Q: The target is a MarR family winged helix-turn-helix transcriptional regulator from Pigmentiphaga sp.

Target sequence: MSTSRPLPRSSQPDACPWLDADASTAPLDLDDYPVSLLQRVASAAQQDITRVYAKAHGLTPTEWRLIARLAQWKNPPMQLSRLCRMTGVDKAQAGRVLRGLERRGLVSLRDDQAHGRRIVVDVTVQGRAIARRLFPIAQQTQLALLEVLTPQEKAAMYSGLNKLLKALGKPVLRTVKEPE

Starting minibinder: MIKIEKFRLGDKKIIIIVDEEKDYKDTSIIIFENGKLQSLRYLEIYKINKNEVKVNVVIVKRDGSEKKYEEKVPLKEIEKNREKYLKLFLSLD

A model of the two together, with the target as the first chain:
């Protein structure tokens, strides 16, 4: 006597369609594409977390992403191109946002005469003060997000994300110099 | 100096961040409900000059709504108005 008909694997949280995916026999659903899931997580975190705390200090999420990197950069000023690579912000957009922040006295922009029209950026005292207030808040919200994961899930996700970035030729650029 | 305290009240997780220096005190309260960020409240008190301080209160909720209050007060009167600012800061409306 048998009740052995299994539940569909896709209906369970621990069923991972990536493990058995095959273009012919078990194609990935569009909503299970790694890029689809990563984009949903990033968008939700930006909309539901970063927007809230950044707005309290008069910043958009993009403005905060730029200021945060500038405030932690150990060798100011930073080249605009490096800031864009670290943040993933398009260079034209970053330029417009940084000009707005400069008019507010939060960053400074100047041409690097030694390299022609290269633009370098630094955060001002006022911008650093805002970053000082936001870093503890940002830290606590990121830690709260991680609390939904087990230690094993954290380790696997961190390793997996870095492997994907390396395969795409976009390894993480650290704000501080890494040992090794 | 930055101090962080965390509390759990039922379905709410409350994180209080206080940053106090000689010339300013900032208090931020982050409220999570059912695992979701619901609001941030921010109270800033800082010296403008030797005789005046500025008080800023900002409340931002998950839906993007915000309330702001700003006042300059004589330094001599900040303790006199302490209960007023605490009530304003703790107001959810």
């Amino acid at each position: 006597m048998s009740t052995s008909r299994p539940l569909p694997r896709s209906s369970q949280p621990d069923a991972c369609p990536w493990l058995d995916a095959d273009a012919s026999t078990a194609p990935l659903d569009l909503d299970d594409y790694p890029v689809s899931l990563l984009q949903r997580v990033a968008s939700a975190a930006q909309q539901d977390i970063t927007r809230v705390y950044a707005k309290a200090h008069g910043l958009t999420p993009t403005e905060w992403r730029l200021i945060a990197r500038l405030a932690q950069w150990k060798n100011p000023p930073m080249q605009l191109s490096r800031l864009c690579r670290m943040t993933g912000v398009d260079k034209a957009q970053a330029g417009r946002v940084l000009r707005g922040l400069e008019r507010r006295g939060l960053v400074s922009l100047r041409d690097d005469q030694a390299h022609g029209r290269r633009i370098v950026v630094d955060v001002t005292v006022q911008g650093r003060a805002i970053a000082r207030r936001l870093f503890p808040i940002a830290q606590q919200t990121q830690l709260a997000l991680l609390e939904v994961l087990t230690p094993q899930e954290k380790a696997a996700m961190y390793s997996g994300l870095n492997k994907l970035l390396k395969a795409l030729g976009k390894p993480v650029l650290r704000t501080v110099k890494e040992p090794e | 100096m930055i101090k962080i305290e965390k509390f759990r009240l039922g379905d709410k997780k409350i994180i209080i961040i206080v940053d106090e220096e000689k010339d300013y005190k900032d208090t931020s309260i982050i409220i999570f409900e059912n695992g979701k960020l619901q609001s941030l409240r921010y109270l800033e008190i800082y010296k403008i000059n030797k005789n005046e301080v500025k008080v800023n209160v900002v409340i931002v909720k998950r839906d993007g709504s915000e309330k702001k209050y700003e006042e300059k007060v004589p330094l001599k009167e900040i303790e006199k108005n302490r209960e007023k600012y605490l009530k304003l800061f703790l107001s959810l409306d």

A: All structures and binding effects here are computed predictions, not measurements.

Q: Would the binder substitution I2R loosen its grip on the target?

A: Yes, its predicted grip loosens. Binder Ile2, on strand 1, only grazes target Arg132 and Pro136. The new arginine rests against Pro136, while binder Tyr42 loses its hydrogen bond to target Arg133. These changes don't clearly explain the decline. The starting design remains the parent.

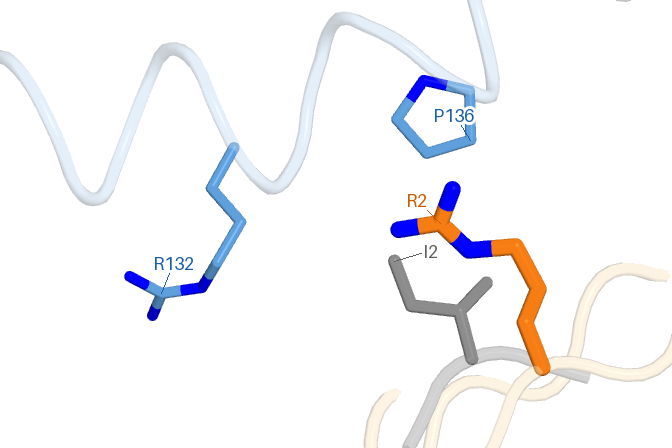
I2R, with the old side chain gray, the new one orange, and target Arg132 and Pro136 blue. Throughout, dashed lines are the polar contacts of just the one model drawn; the description keeps to bonds found in a majority of the models.

Q: Do K13H, F32Y, L37R and E44D together enhance affinity, reduce it or leave it alone?

A: They sharply reduce predicted affinity, leaving no reliable pose. In the parent, binder Lys13 and Glu44 form salt bridges with target Glu147 and Arg133. Binder Phe32 lies against target Thr141 and Ala144, and binder Leu37 against target Ile49 and Val52. Adding polarity at those largely nonpolar contacts may be costly, but no substitution is isolated.

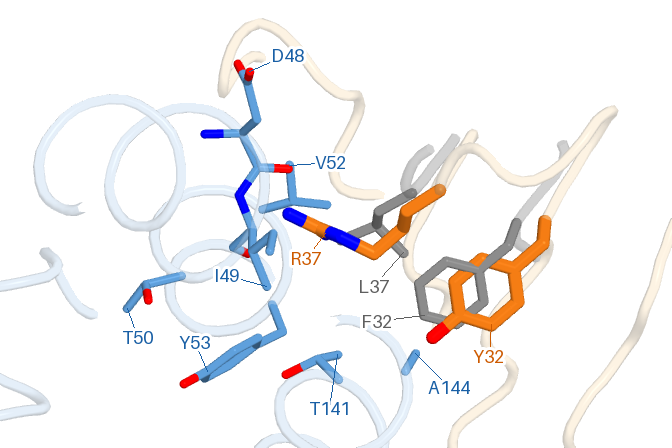
F32Y and L37R laid onto the parent's pose, with target Ile49, Val52, Thr141 and Ala144.

Q: Where do D19Q, L40D, Y42L and D63Q fall: stronger binder, weaker or no change?

A: Much weaker in the prediction, with no dependable placement. Binder Asp19 gives up its pairing with target Arg132, and loop residue Asp63 hardly reached target Arg51. On strand 4, binder Leu40 covered target Tyr53 and Ile137, while binder Tyr42 met target His57 and Arg133. Burying aspartate in place of that leucine is one plausible cause.

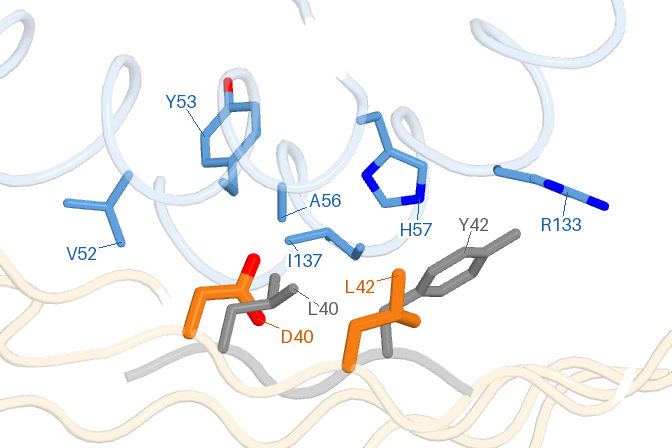
L40D and Y42L, with target Tyr53, His57, Arg133 and Ile137.

Q: Is the variant with I2R, L40K, Y42E and E66T stronger or weaker than the parent?

A: Far weaker, as modelled, and its position is uncertain. It repeats the unfavorable I2R, removes the salt bridge between binder Glu66 and target Lys55, and puts charges at binder positions 40 and 42. The target's Tyr53 and Ile137 probably prefer a hydrocarbon neighbor to either charge.

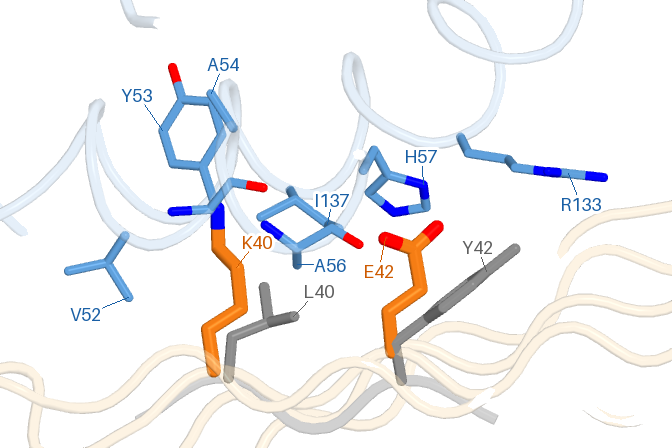
L40K and Y42E laid onto the parent's pose, with target Tyr53, His57, Arg133 and Ile137.

Q: Would K13F with I30L cost the binder grip?

A: No, its predicted grip tightens, and this becomes the parent. Binder position 13, on strand 2, trades its salt bridge to target Glu147 for light contact with that residue and Ala144. Binder Leu30 sits against target Ile137, as isoleucine did. Binder Ile2, Ile17 and Tyr24 gain packing on target Pro136, Gln140 and Arg132 respectively, while several polar links disappear. A closer fit may outweigh those losses, though neither substitution can take sole credit.

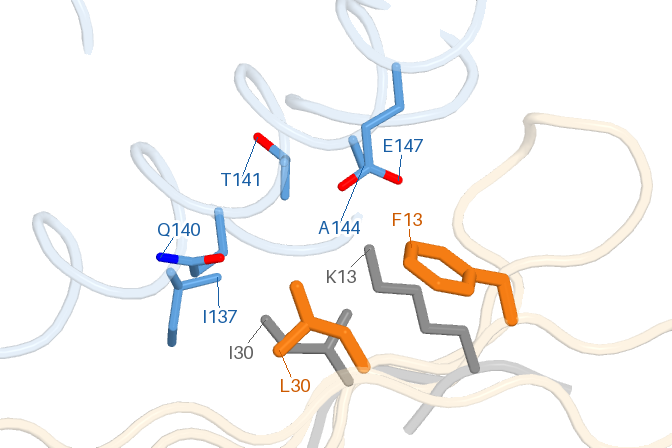
I30L and K13F, with target Ile137, Ala144 and Glu147.

Q: How would you classify the effect of F13V, I15M, E44R and E66F on affinity?

A: Strongly affinity-reducing, by prediction. Binder Val13 loses steady contact, while Met15 stays against target Gln140 and binder Phe66 settles on target Lys55. Binder Glu44 had paired with target Arg132 and Arg133, but arginine there brings a like charge beside Arg133. That repulsion may contribute, as may the lost hydrogen bond from binder Lys6 to target Gln140.

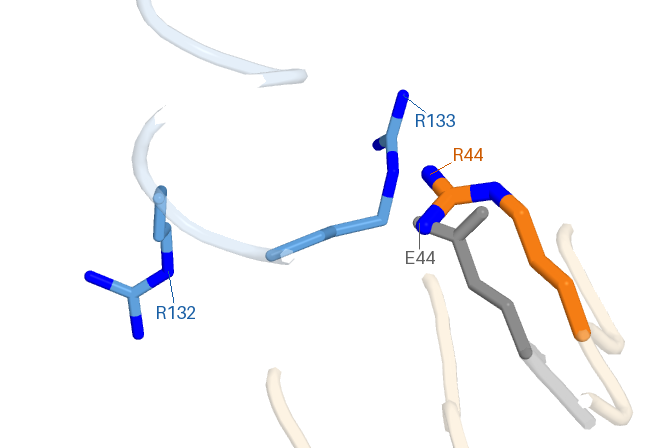
E44R, with target Arg132 and Arg133.

Q: Which bin does K6E belong in: stronger, weaker or unchanged?

A: Weaker, by a large predicted margin. Binder Lys6, on strand 1, donates a hydrogen bond to target Gln140. Glutamate loses that bond and sits near target Glu147, also negative. Binder Ser28 slips off target Ile137 too. This lone substitution suggests the site wants a long, positive hydrogen-bond donor.

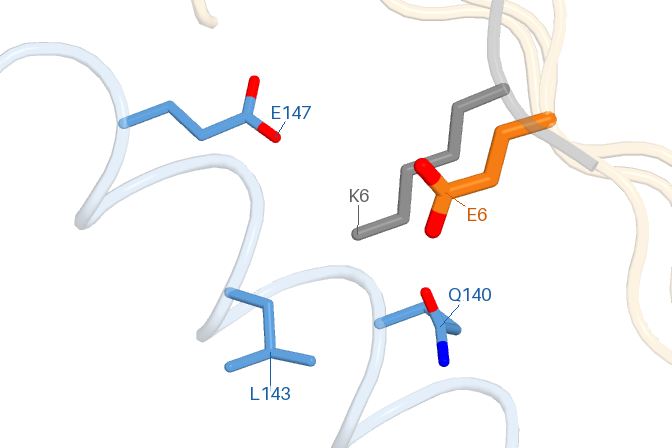
K6E, with target Gln140, Leu143 and Glu147.

Q: Is K36H with Y42N stronger or weaker than the parent?

A: Weaker, in the prediction. Binder Lys36 leans on target Asp48, which histidine only brushes. Binder Tyr42 lies against target Arg133, whereas asparagine makes no lasting contact. Both replacements are shorter, so lost reach is a likely explanation.

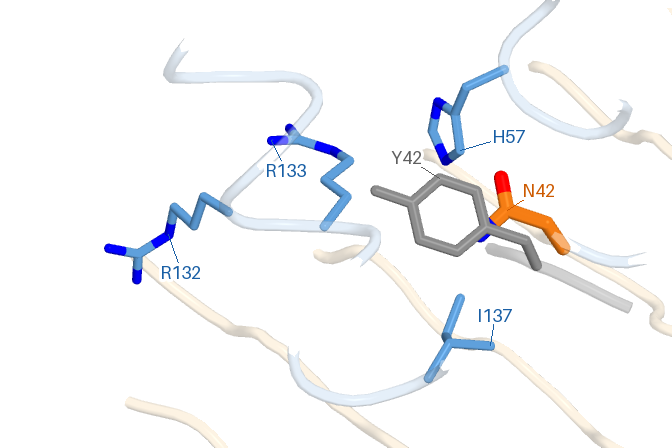
Y42N, with target His57, Arg132, Arg133 and Ile137.

Q: Would R62N loosen the binder's hold?

A: No, the predicted hold tightens. Binder Arg62, in a loop, forms a salt bridge with target Asp48. Asparagine instead hydrogen-bonds to Asp48's side chain and backbone and to target Arg51, while keeping contact with target Val52. A compact amide that both donates and accepts seems to suit these oppositely charged neighbors. The new parent carries Asn62.

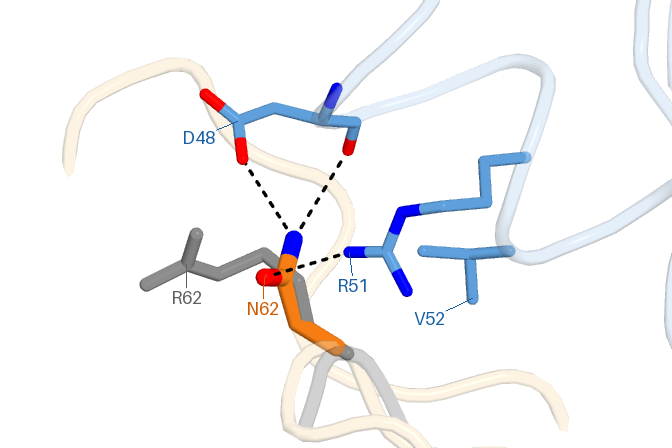
R62N, with target Asp48, Arg51 and Val52.

Q: Are I15L, I17E, D19A and N62Y together affinity-enhancing, affinity-reducing or neutral?

A: Heavily affinity-reducing, as computed, with no trustworthy pose. Binder Ile15 touched target Gln140, and binder Ile17 nestled against target Pro136, Ile137 and Gln140, a poor setting for a charge. Binder Ala19 cannot pair with target Arg132, and binder Tyr62 lacks the amide that bridged target Asp48 and Arg51. Any of these could matter.

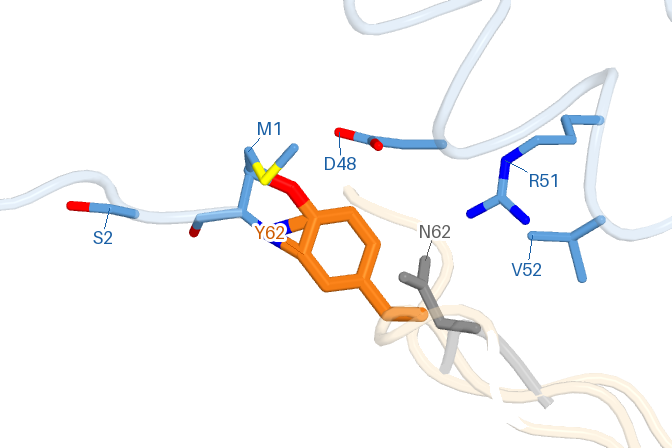
N62Y, with target Asp48, Arg51 and Val52.

Q: How does I17S with Y24I sort: stronger, weaker or no change?

A: Far weaker is the prediction, and the binder finds no convincing placement. Serine offers less nonpolar surface than binder Ile17 gave target Pro136 and Ile137. On strand 3, isoleucine lacks the ring and hydroxyl with which binder Tyr24 held target Arg132. The two effects cannot be separated.

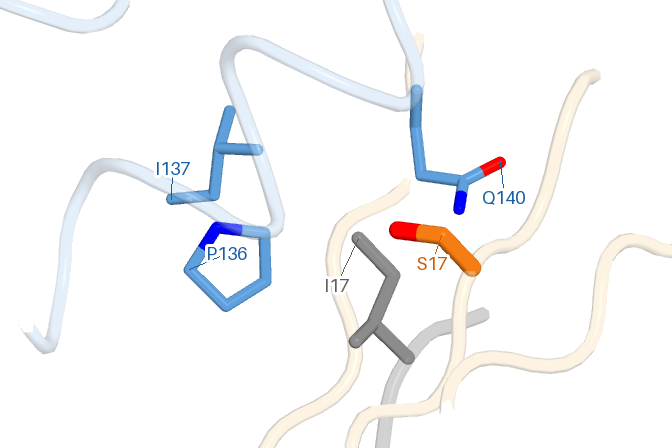
I17S, with target Pro136, Ile137 and Gln140.

Q: Is Y24L alone stronger or weaker than the parent?

A: Much weaker, as modelled. Binder Tyr24 packs against and hydrogen-bonds to target Arg132, but leucine keeps no stable contact. Binder Asp26 and Glu44 also lose their salt bridges to Arg132. A flat aromatic ring probably supports arginine in a way leucine cannot.

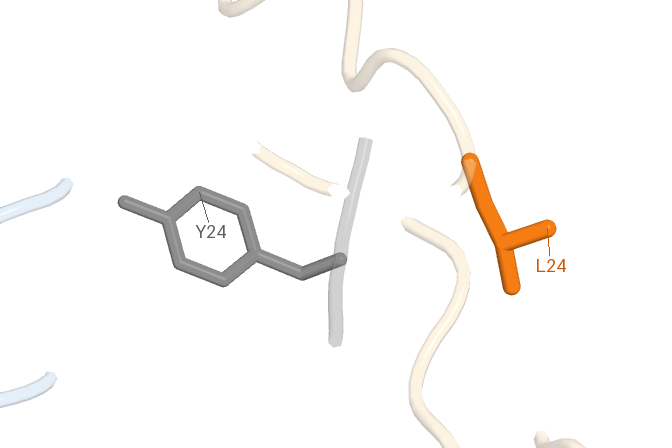
Y24L, with the parent laid onto the new pose and no target residue near enough to draw.

Q: Would I17Y, L40W, E66Q and K68N cost grip?

A: Yes, the predicted grip loosens greatly, and no pose is credible. Binder Glu66 and Lys68 only skimmed target Lys55 and Ala56. Binder Ile17 and Leu40, however, both pressed on target Ile137, so larger rings may crowd it. Hydrophobicity alone seems insufficient there.

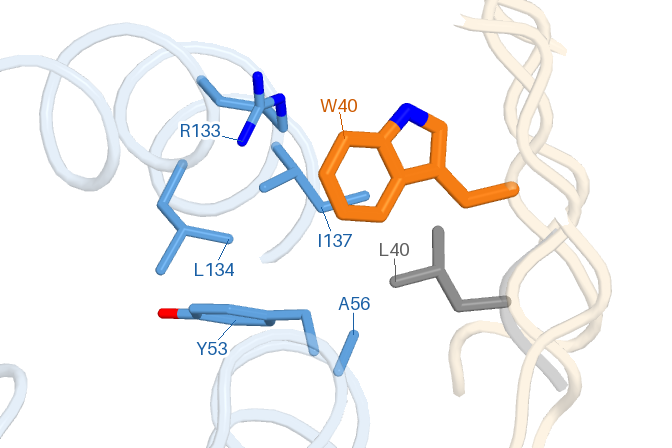
L40W, with target Tyr53, Ala56, Arg133 and Ile137.

Q: How do D19Q, E21R, Y46E and V58A classify for affinity?

A: Affinity-enhancing, by prediction, and all four enter the parent. Binder Gln19 exchanges a salt bridge with target Arg132 for a hydrogen bond to target Arg133's backbone and contact with Pro136. Binder position 46, previously without steady contact, now pairs its glutamate with Arg133. Binder Arg21 rests on Arg132 despite their like charges, and binder Ala58 lets go of target Ala56.

Binder Tyr24 loses its hydrogen bond but gains packing on Arg133, and binder Asp26 switches its salt bridge there. Better engagement of Arg133 may explain the gain, though no substitution is isolated.

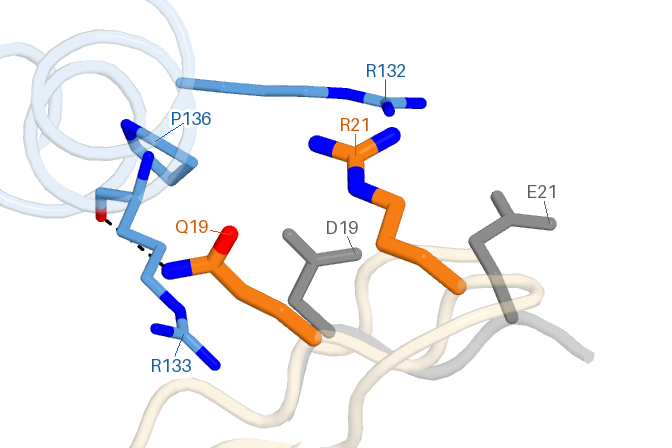
D19Q and E21R, with target Arg132, Arg133 and Pro136.

Q: Which bin takes I17L, L30I, G64D and E66I: stronger, weaker or unchanged?

A: Weaker, with a large predicted drop. Binder Leu17 keeps target Pro136 and Ile137 but loses Gln140. Binder Ile30 still meets Ile137, and binder Ile66 remains marginal at target Lys55. Binder Asp64 gains a salt bridge to target Arg51 but forfeits glycine's backbone hydrogen bond to Lys55, and binder Asn62 loses a bond to target Asp48. Small shifts in fit may add up.

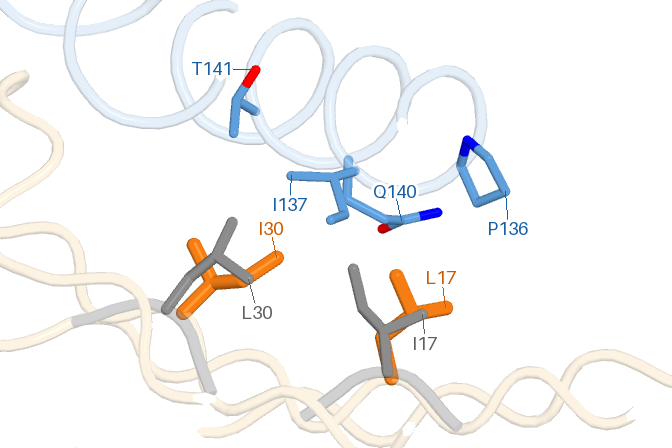
I17L and L30I, with target Pro136, Ile137, Gln140 and Thr141.

Q: Is the variant with K6H, S28G, L40V and E46L stronger or weaker than the parent?

A: Far weaker in the prediction, without a reliable pose. Binder Lys6, Ser28 and Leu40 contacted target Gln140, Ile137 and Tyr53 respectively, and each replacement has less reach. Binder Leu46 cannot form a salt bridge with target Arg133. The losses plausibly compound.

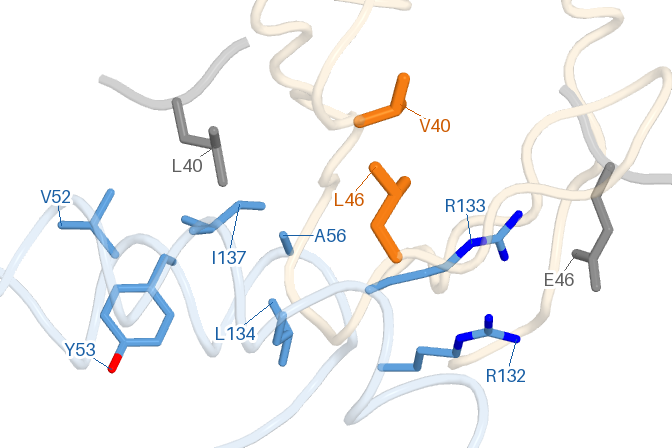
L40V and E46L laid onto the parent's pose, with target Tyr53, Arg133 and Ile137.

Q: Which design is best overall?

A: The one carrying K13F, D19Q, E21R, I30L, Y46E, V58A and R62N. It is predicted to bind far better than the start, with a confidently modelled interface.

Final sequence: MIKIEKFRLGDKFIIIIVQERKDYKDTSILIFENGKLQSLRYLEIEKINKNEVKVNVAIVKNDGSEKKYEEKVPLKEIEKNREKYLKLFLSLD

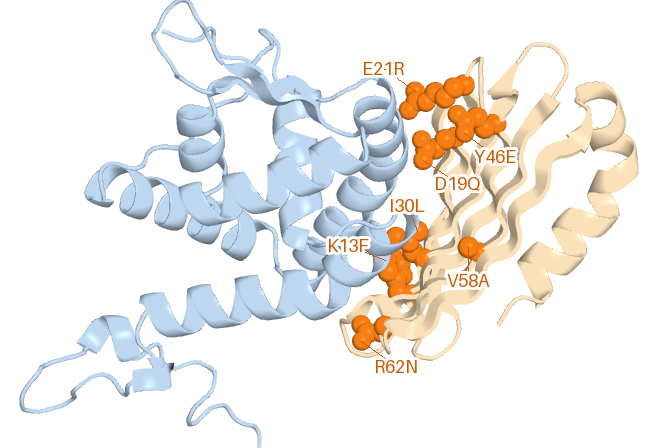
The final complex, with the target pale blue, the binder pale orange and side chains that differ from the start as orange spheres.

Q: What does this target want from a binder?

A: The predictions favor well-fitted nonpolar side chains across its helices: binder Ile17 and Leu30 at target Ile137, binder Phe32 at target Ala144, and binder Leu37, Leu40 and Val60 around target Val52 and Tyr53. That evidence comes from contacts and combined substitutions.

Single substitutions give firmer support for binder Lys6 at target Gln140, binder Tyr24 beside target Arg132 and Arg133, and binder Asn62 at target Asp48 and Arg51. Acidic binder residues at 26 and 46 complement target Arg133.

The predictions disfavor an acid at binder position 6, arginine at 2, and losing the ring at 24. Every variant that replaces binder Ile17, Leu40 or Tyr42 also fares worse, though always alongside other changes. Salt bridges appear negotiable: each improvement gives one up while gaining packing or hydrogen bonds.